# Designing a minibinder against an HPF/RaiA family protein

How do you cover an exposed aromatic ring when its neighbours are arginines? The ring calls for a nonpolar partner, while the charges around it need water or polar groups close by. This is the problem posed by a largely helical face of our target, an HPF/RaiA family ribosome-associated protein from Burkholderiales.

The target sequence: MQVHFESHDLHGAQLRDLVLQRLTFAMRRVALHVPTARVQLTDINGPRGGIDKRCTLELRTEGAGTLVISATAARWREAFEHALARASRALTRAWQRSRSHPKNNKRLPLPSSD

The starting minibinder, 73 residues long: GAREFLERMEREFDEFMERQARGWQEHEEARAEGETEARLEEMERGQDREYEEFDERYIREMREFHERMRRLQ

This is the structural model for those sequences.
Amino acid sequence: MQVHFESHDLHGAQLRDLVLQRLTFAMRRVALHVPTARVQLTDINGPRGGIDKRCTLELRTEGAGTLVISATAARWREAFEHALARASRALTRAWQRSRSHPKNNKRLPLPSSD
Amino acid sequence: GAREFLERMEREFDEFMERQARGWQEHEEARAEGETEARLEEMERGQDREYEEFDERYIREMREFHERMRRLQ
């Protein structure tokens, strides 16, 4: 899986390693193949009460199209973690819908099976 | 054997990911309901601790499994 990380804010950019680690870990178990992911951290001056940090996860999948999940929060870490939780659920649902694609009907294999 | 090990690891990984997703959803709900920063930070540390413990074990078991399979080949 190739991950593109974008953040123009210095504190958001400091999350790069955590984001890559958590996203790569989370995508490990998904039965859908996700060759490309984009993570974008954006300061949006929230419409209410200082909830002004957004994380957008764009996940390109084989067989289920591209999933776009967003979450907003007061802190960068929260925006990411909330978006990741939603993405994990969305991938499960997308996999269930895409099971009619026989050419892509694979579990995530481990590299050293017999 | 190898199939049973891999199936167990997949099951445990799925269960862990569900616990993590539920925990972060609870954190989001708690913040929306006005929970204190101290409590929210405690919840976050709990999630981190669980992740670190699981990740360390998962990586170790997968590495040992690969070593066993490599020696058998």

None of these binders has been made or tested, so every structure and binding effect here is a prediction. Each trial makes one or two swaps in the parent, meaning the best design so far.

## The charged contacts

The first trial swaps E to K at position 10 and R to K at position 31, both in the binder's first helix. E10 has no steady partner, while R31 forms a salt bridge with target E78 and lies near the like charge of target R75. The variant is expected to be a much weaker binder, and it cannot be placed reliably on the target. Lysine may pair less well with E78, or reversing the charge at position 10 may repel this arginine-rich face.

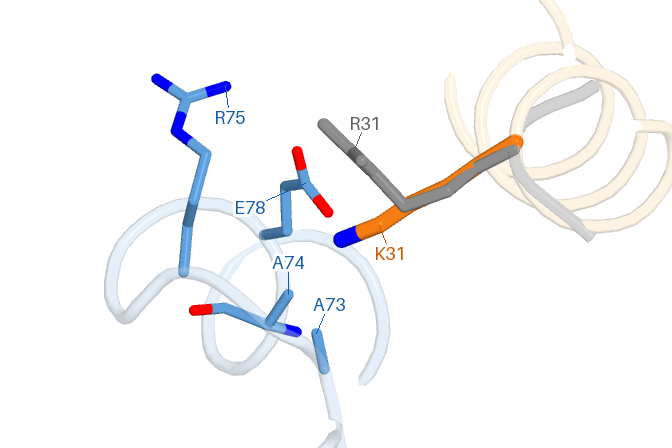
R to K at position 31, overlaid on the parent's pose near target R75 and E78, with the old side chain gray, the new one orange and target residues blue. Each close-up shows one of several predicted models, with close polar atoms joined by dashes; the text counts only contacts that most of the models share.

On the binder's second helix, D48 pairs with target R22 and R77. With a swap of D to L at position 48, the modelled interaction gets much weaker, and no dependable binding arrangement emerges. Leucine presumably leaves the arginines without a countercharge between them.

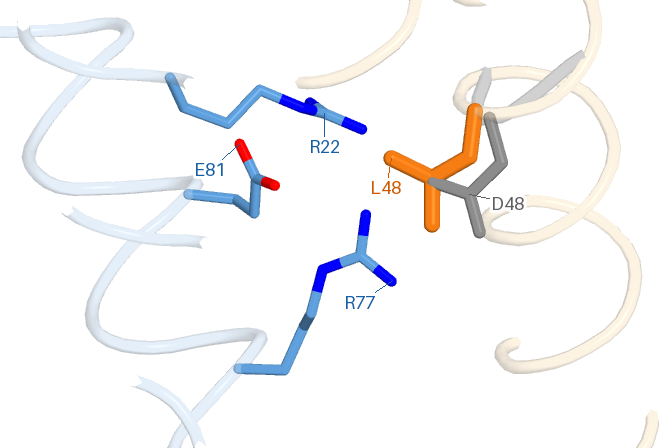
D to L at position 48, overlaid on the parent's pose beside target R22, R77 and E81.

## The patch around target F25

Next comes Y to S at position 51, where the binder's tyrosine rests against target R22 and F25. This design is expected to be a far weaker binder. Its placement is uncertain, probably because serine is too small to replace the ring's packing surface.

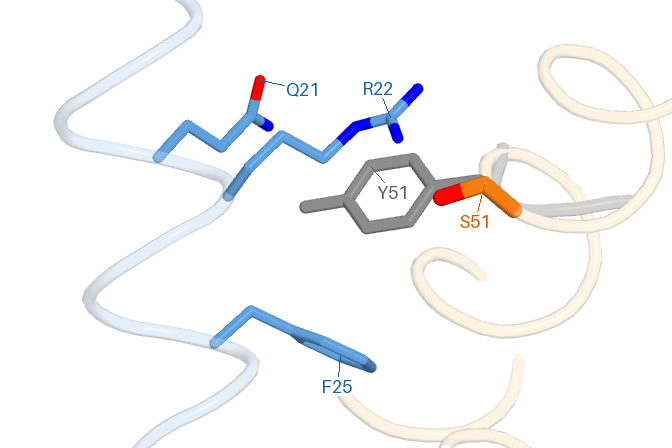
Y to S at position 51, overlaid on the parent's pose with target Q21, R22 and F25.

Binder F13 lies against target F25, A26 and R29, and binder F54 meets F25 from the second helix. Swapping F to Y at position 13 and F to L at position 54 makes the modelled interaction much weaker, leaving no trustworthy pose. The cost could come from burying a hydroxyl, losing a ring, or both.

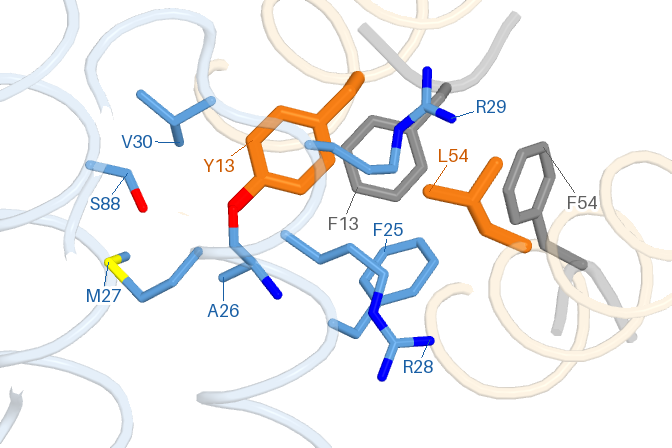
F to Y at position 13 and F to L at position 54, with target residues including F25, A26 and R29.

The following trial changes F to D at position 13 alone, replacing the ring that touches target F25, A26 and R29. A much weaker binder is expected, and the complex has no clear geometry. Although an acid could in principle pair with R29, this spot seems to need nonpolar bulk.

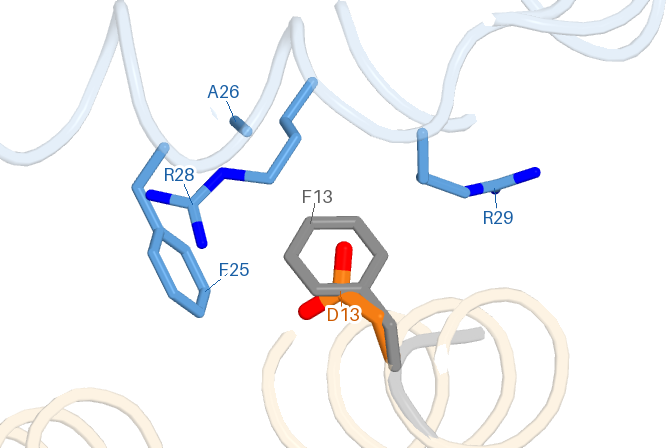
F to D at position 13, overlaid on the parent's pose near target F25, A26, R28 and R29.

Back at the tyrosine that contacts target R22 and F25, the swap is Y to F at position 51. The modelled interaction gets stronger, and this design becomes the parent. F51 keeps those contacts and adds target Q21. Elsewhere, binder E37 and D55 gain salt bridges to target R75 and R28, respectively. The ring appears to be the useful part of the tyrosine, and it may settle more easily without a hydroxyl to accommodate.

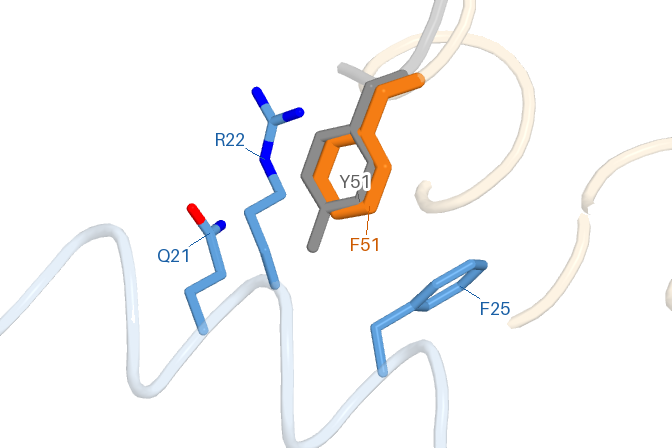
Y to F at position 51, beside target Q21, R22 and F25.

One helical turn along, F to A at position 54 replaces another ring that leans on target F25. The result is expected to be a much weaker binder. Alanine only grazes target F25 and R29, and the binder shifts: its M17 moves from target F25 to L84, and its D14 loses a salt bridge to target R29. F54 likely helps hold the helices in register on the target.

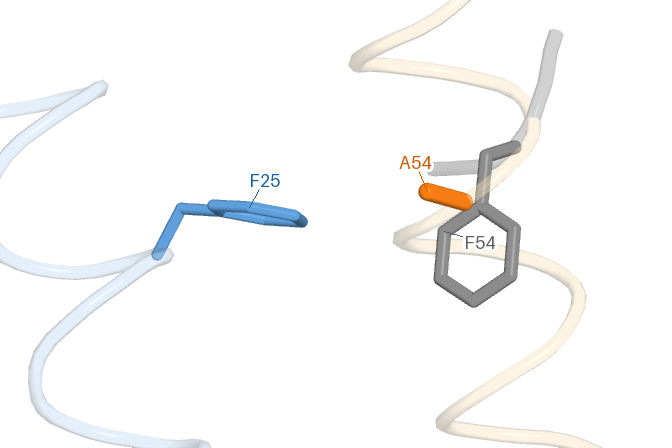
F to A at position 54, next to target F25.

Another trial combines L to Q at position 6 with F to E at position 13. In the parent, L6 touches target P111, and F13 touches target F25 and R29. Here the modelled interaction gets far weaker, with no convincing docked structure. The result echoes the earlier acid at position 13, though the swap at position 6 may contribute.

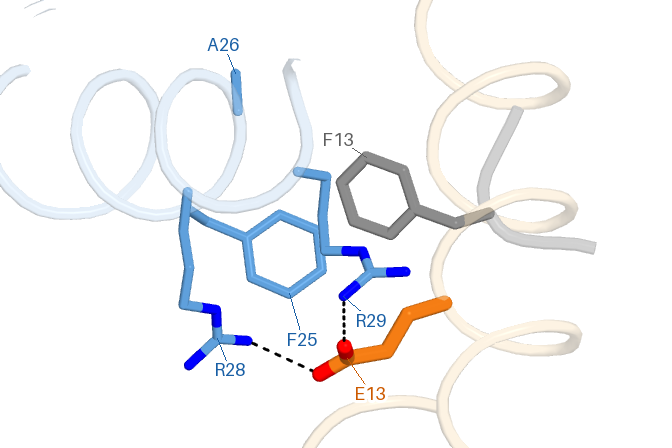
F to E at position 13, with target F25, A26, R28 and R29.

## Target R29 and the neighbouring rings

In the current parent, binder E10 forms a salt bridge with target R29. Swapping E to D at position 10 gives what is expected to be a stronger binder, which takes over as the parent. D10 keeps that bridge, adds another to target R99 and hydrogen-bonds to target W95. Nearby, binder D14 picks up target T92 and Q96. This wider set of contacts may explain the gain.

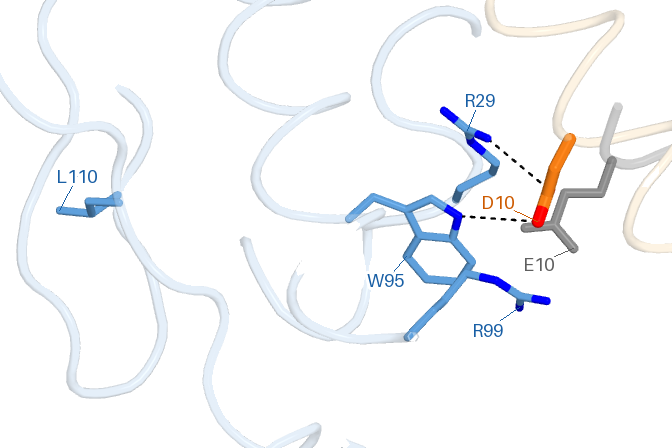
E to D at position 10, among target R29, W95, R99 and L110.

With F to W at position 13, a larger aromatic replaces the ring lying on target F25, A26 and R29. The modelled interaction becomes much weaker. Tryptophan touches the same residues, but binder D10 loses target W95 and R99, and binder D14 loses target T92. The extra bulk plausibly pries these neighbours away from their partners.

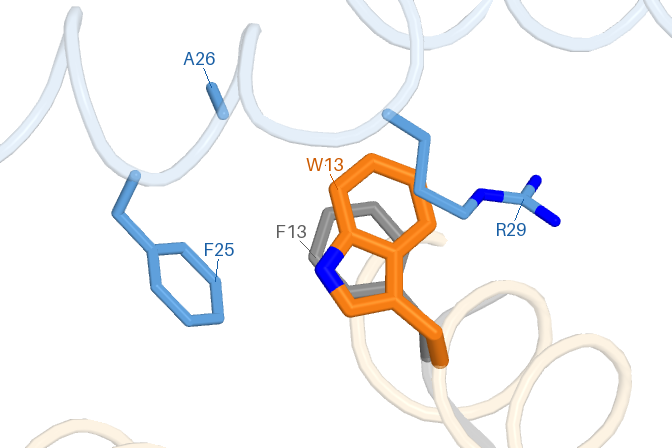
F to W at position 13, against target F25, A26 and R29.

The next swap is F to S at position 51, whose ring covers target Q21, R22 and F25. This variant is expected to be a much weaker binder, and its position on the target is unresolved. As when serine replaced tyrosine here, the missing ring is the likely cause.

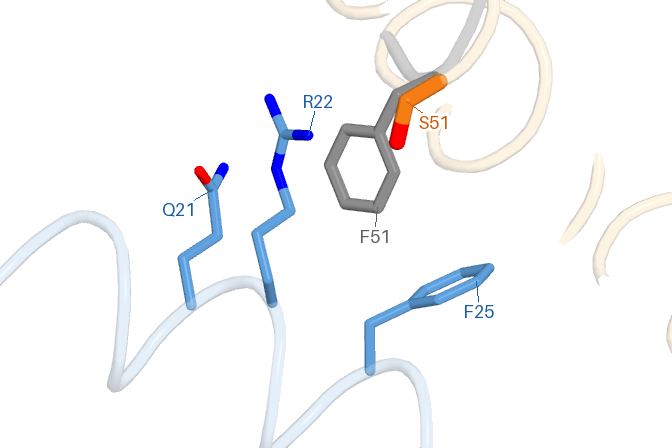
F to S at position 51, overlaid on the parent's pose by target Q21, R22 and F25.

Swapping F to L at position 13 puts a branched, nonpolar side chain where the ring meets target F25, A26 and R29. The modelled interaction gets far weaker. Leucine still reaches F25 and R29 but misses A26, and binder D10 loses its links to target R29, W95 and R99. A new hydrogen bond from binder Q20 to target R22 does not make up the difference. Shape seems to matter here as well as greasiness.

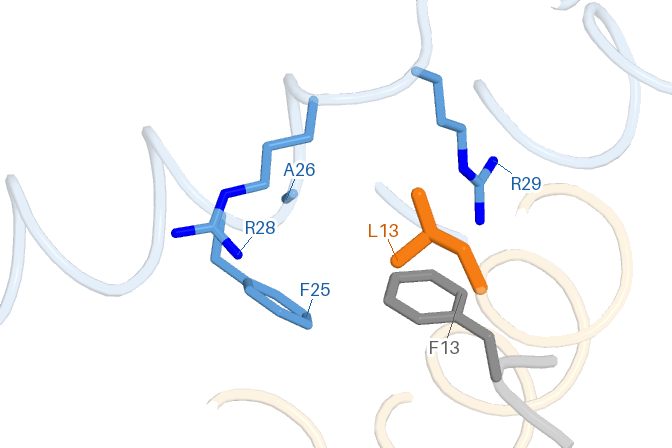
F to L at position 13, near target F25, A26, R28 and R29.

Then comes D to Q at position 10, replacing the acid that engages target R29, W95 and R99. The modelled interaction stays about the same, and the parent keeps D10. Glutamine hydrogen-bonds to the backbone of R29 instead. Binder D14 loses its partners, while binder D55 and Y58 gain contacts with target R29, and binder F13 reaches target V30. One network apparently substitutes for another, which suggests that a negative charge at position 10 is optional.

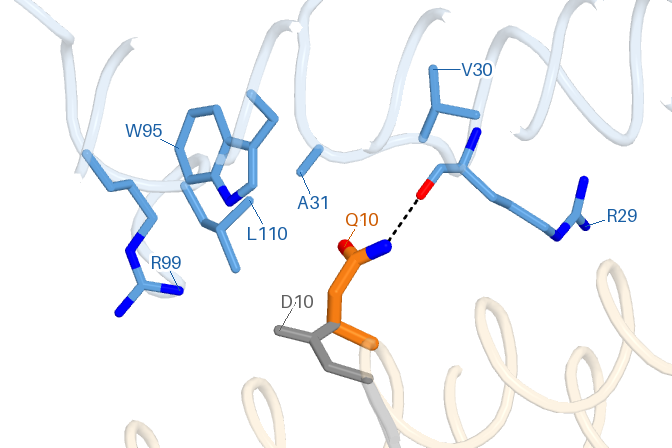
D to Q at position 10, with target residues including R29, V30, W95 and R99.

## Along the target helix from R77 to R89

Binder A21 sits against target A85, and this trial swaps A to F at position 21. The design is expected to be a much weaker binder, even though phenylalanine keeps A85 and adds target R89. The contacts do not explain the drop, although crowding between the helices is a possibility.

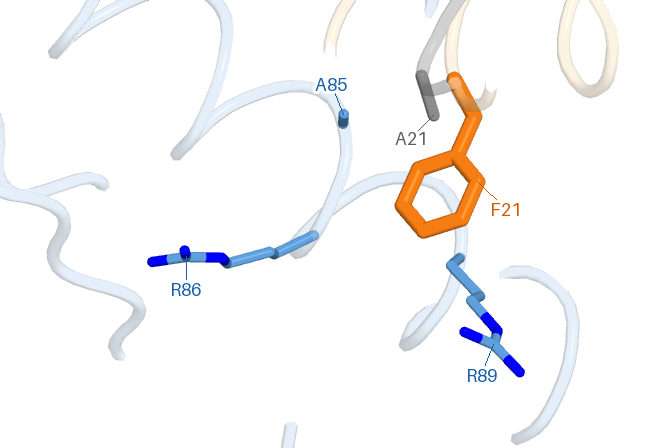
A to F at position 21, facing target A85, R86 and R89.

The swap of D to A at position 48 revisits the acid between target R22 and R77. It leaves the modelled interaction much weaker. Alanine finds no lasting partner, and binder E44 stops packing against target R77. Since small and large nonpolar residues both fare poorly here, the carboxylate is probably what counts.

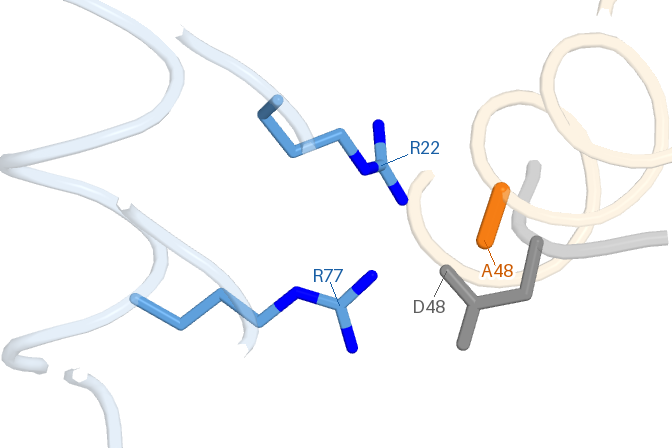
D to A at position 48, with target R22 and R77.

Binder W24 lies across target R77 and E81. After a swap of W to H at position 24, a far weaker binder is expected, with no well-defined bound pose. The smaller, more polar histidine may be unable to cover the carbon stretches of those long side chains.

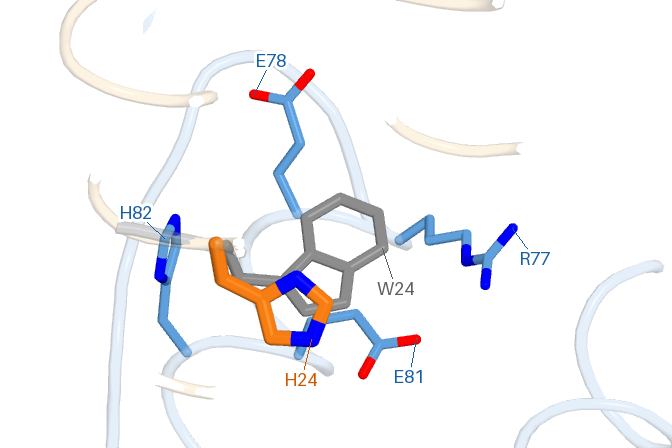
W to H at position 24, overlaid on the parent's pose near target R77, E78, E81 and H82.

A trial spanning both binder helices swaps E to S at position 28 and D to A at position 55. E28 rests on target H82, while D55 touches target F25 and pairs with target R28. The modelled interaction gets much stronger, and both swaps are kept.

S28 hydrogen-bonds to target E78 and H82. A55 gives up the salt bridge but stays on target F25, now joined by binder Y58 and I59, and binder W24 gains target E78. A few contacts lapse, including that of binder M17 with F25. Serine may relieve repulsion near E78, and alanine may give F25 a more nonpolar surround, but neither swap can be credited alone.

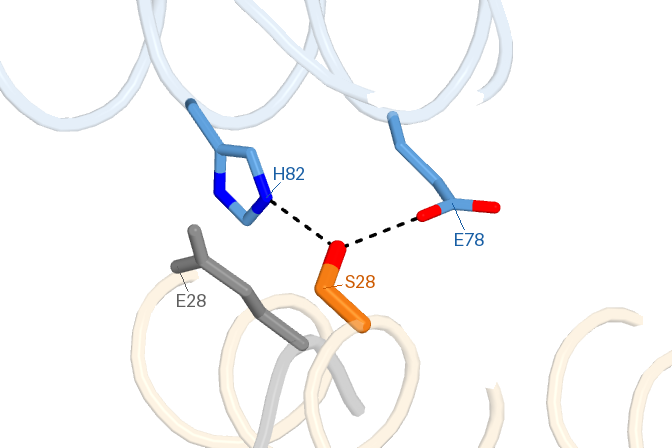
E to S at position 28, beside target E78 and H82.

## The whole interface

The best design overall carries Y to F at position 51, E to D at position 10, E to S at position 28 and D to A at position 55. It is expected to be a much stronger binder than the starting design, and its interface is predicted with confidence.

Its sequence: GAREFLERMDREFDEFMERQARGWQEHSEARAEGETEARLEEMERGQDREFEEFAERYIREMREFHERMRRLQ

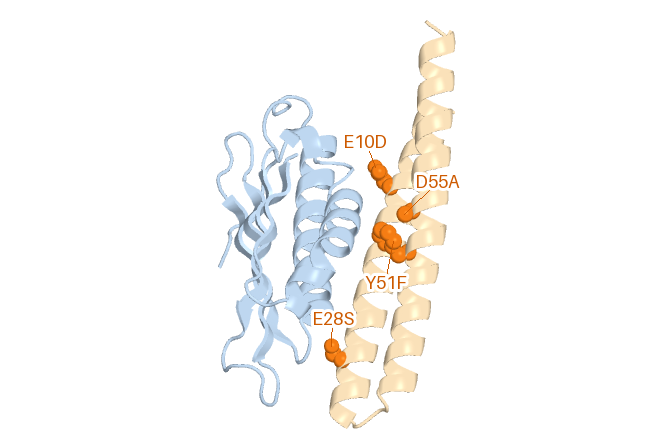
The whole final complex, with the target pale blue, the binder pale orange and the side chains that differ from the start as orange spheres.

Against this target, the predictions favor a nonpolar cluster around target F25, built from phenylalanines at binder positions 13, 51 and 54. They also favor tryptophan at position 24, lying across target R77, E78 and E81, and an acid at position 48 to pair with target R22 and R77. Position 10 is more flexible, with aspartate and glutamine doing about equally well through different polar contacts. Serine at position 28 and alanine at position 55 are favored as a pair.

The predictions argue against shrinking the rings at positions 24, 51 and 54, making position 48 nonpolar, or putting a bulky ring at position 21. Lysines at positions 10 and 31 together are also disfavored. Position 13 looks especially particular, since larger, smaller and acidic replacements for its phenylalanine all make the modelled interaction much weaker.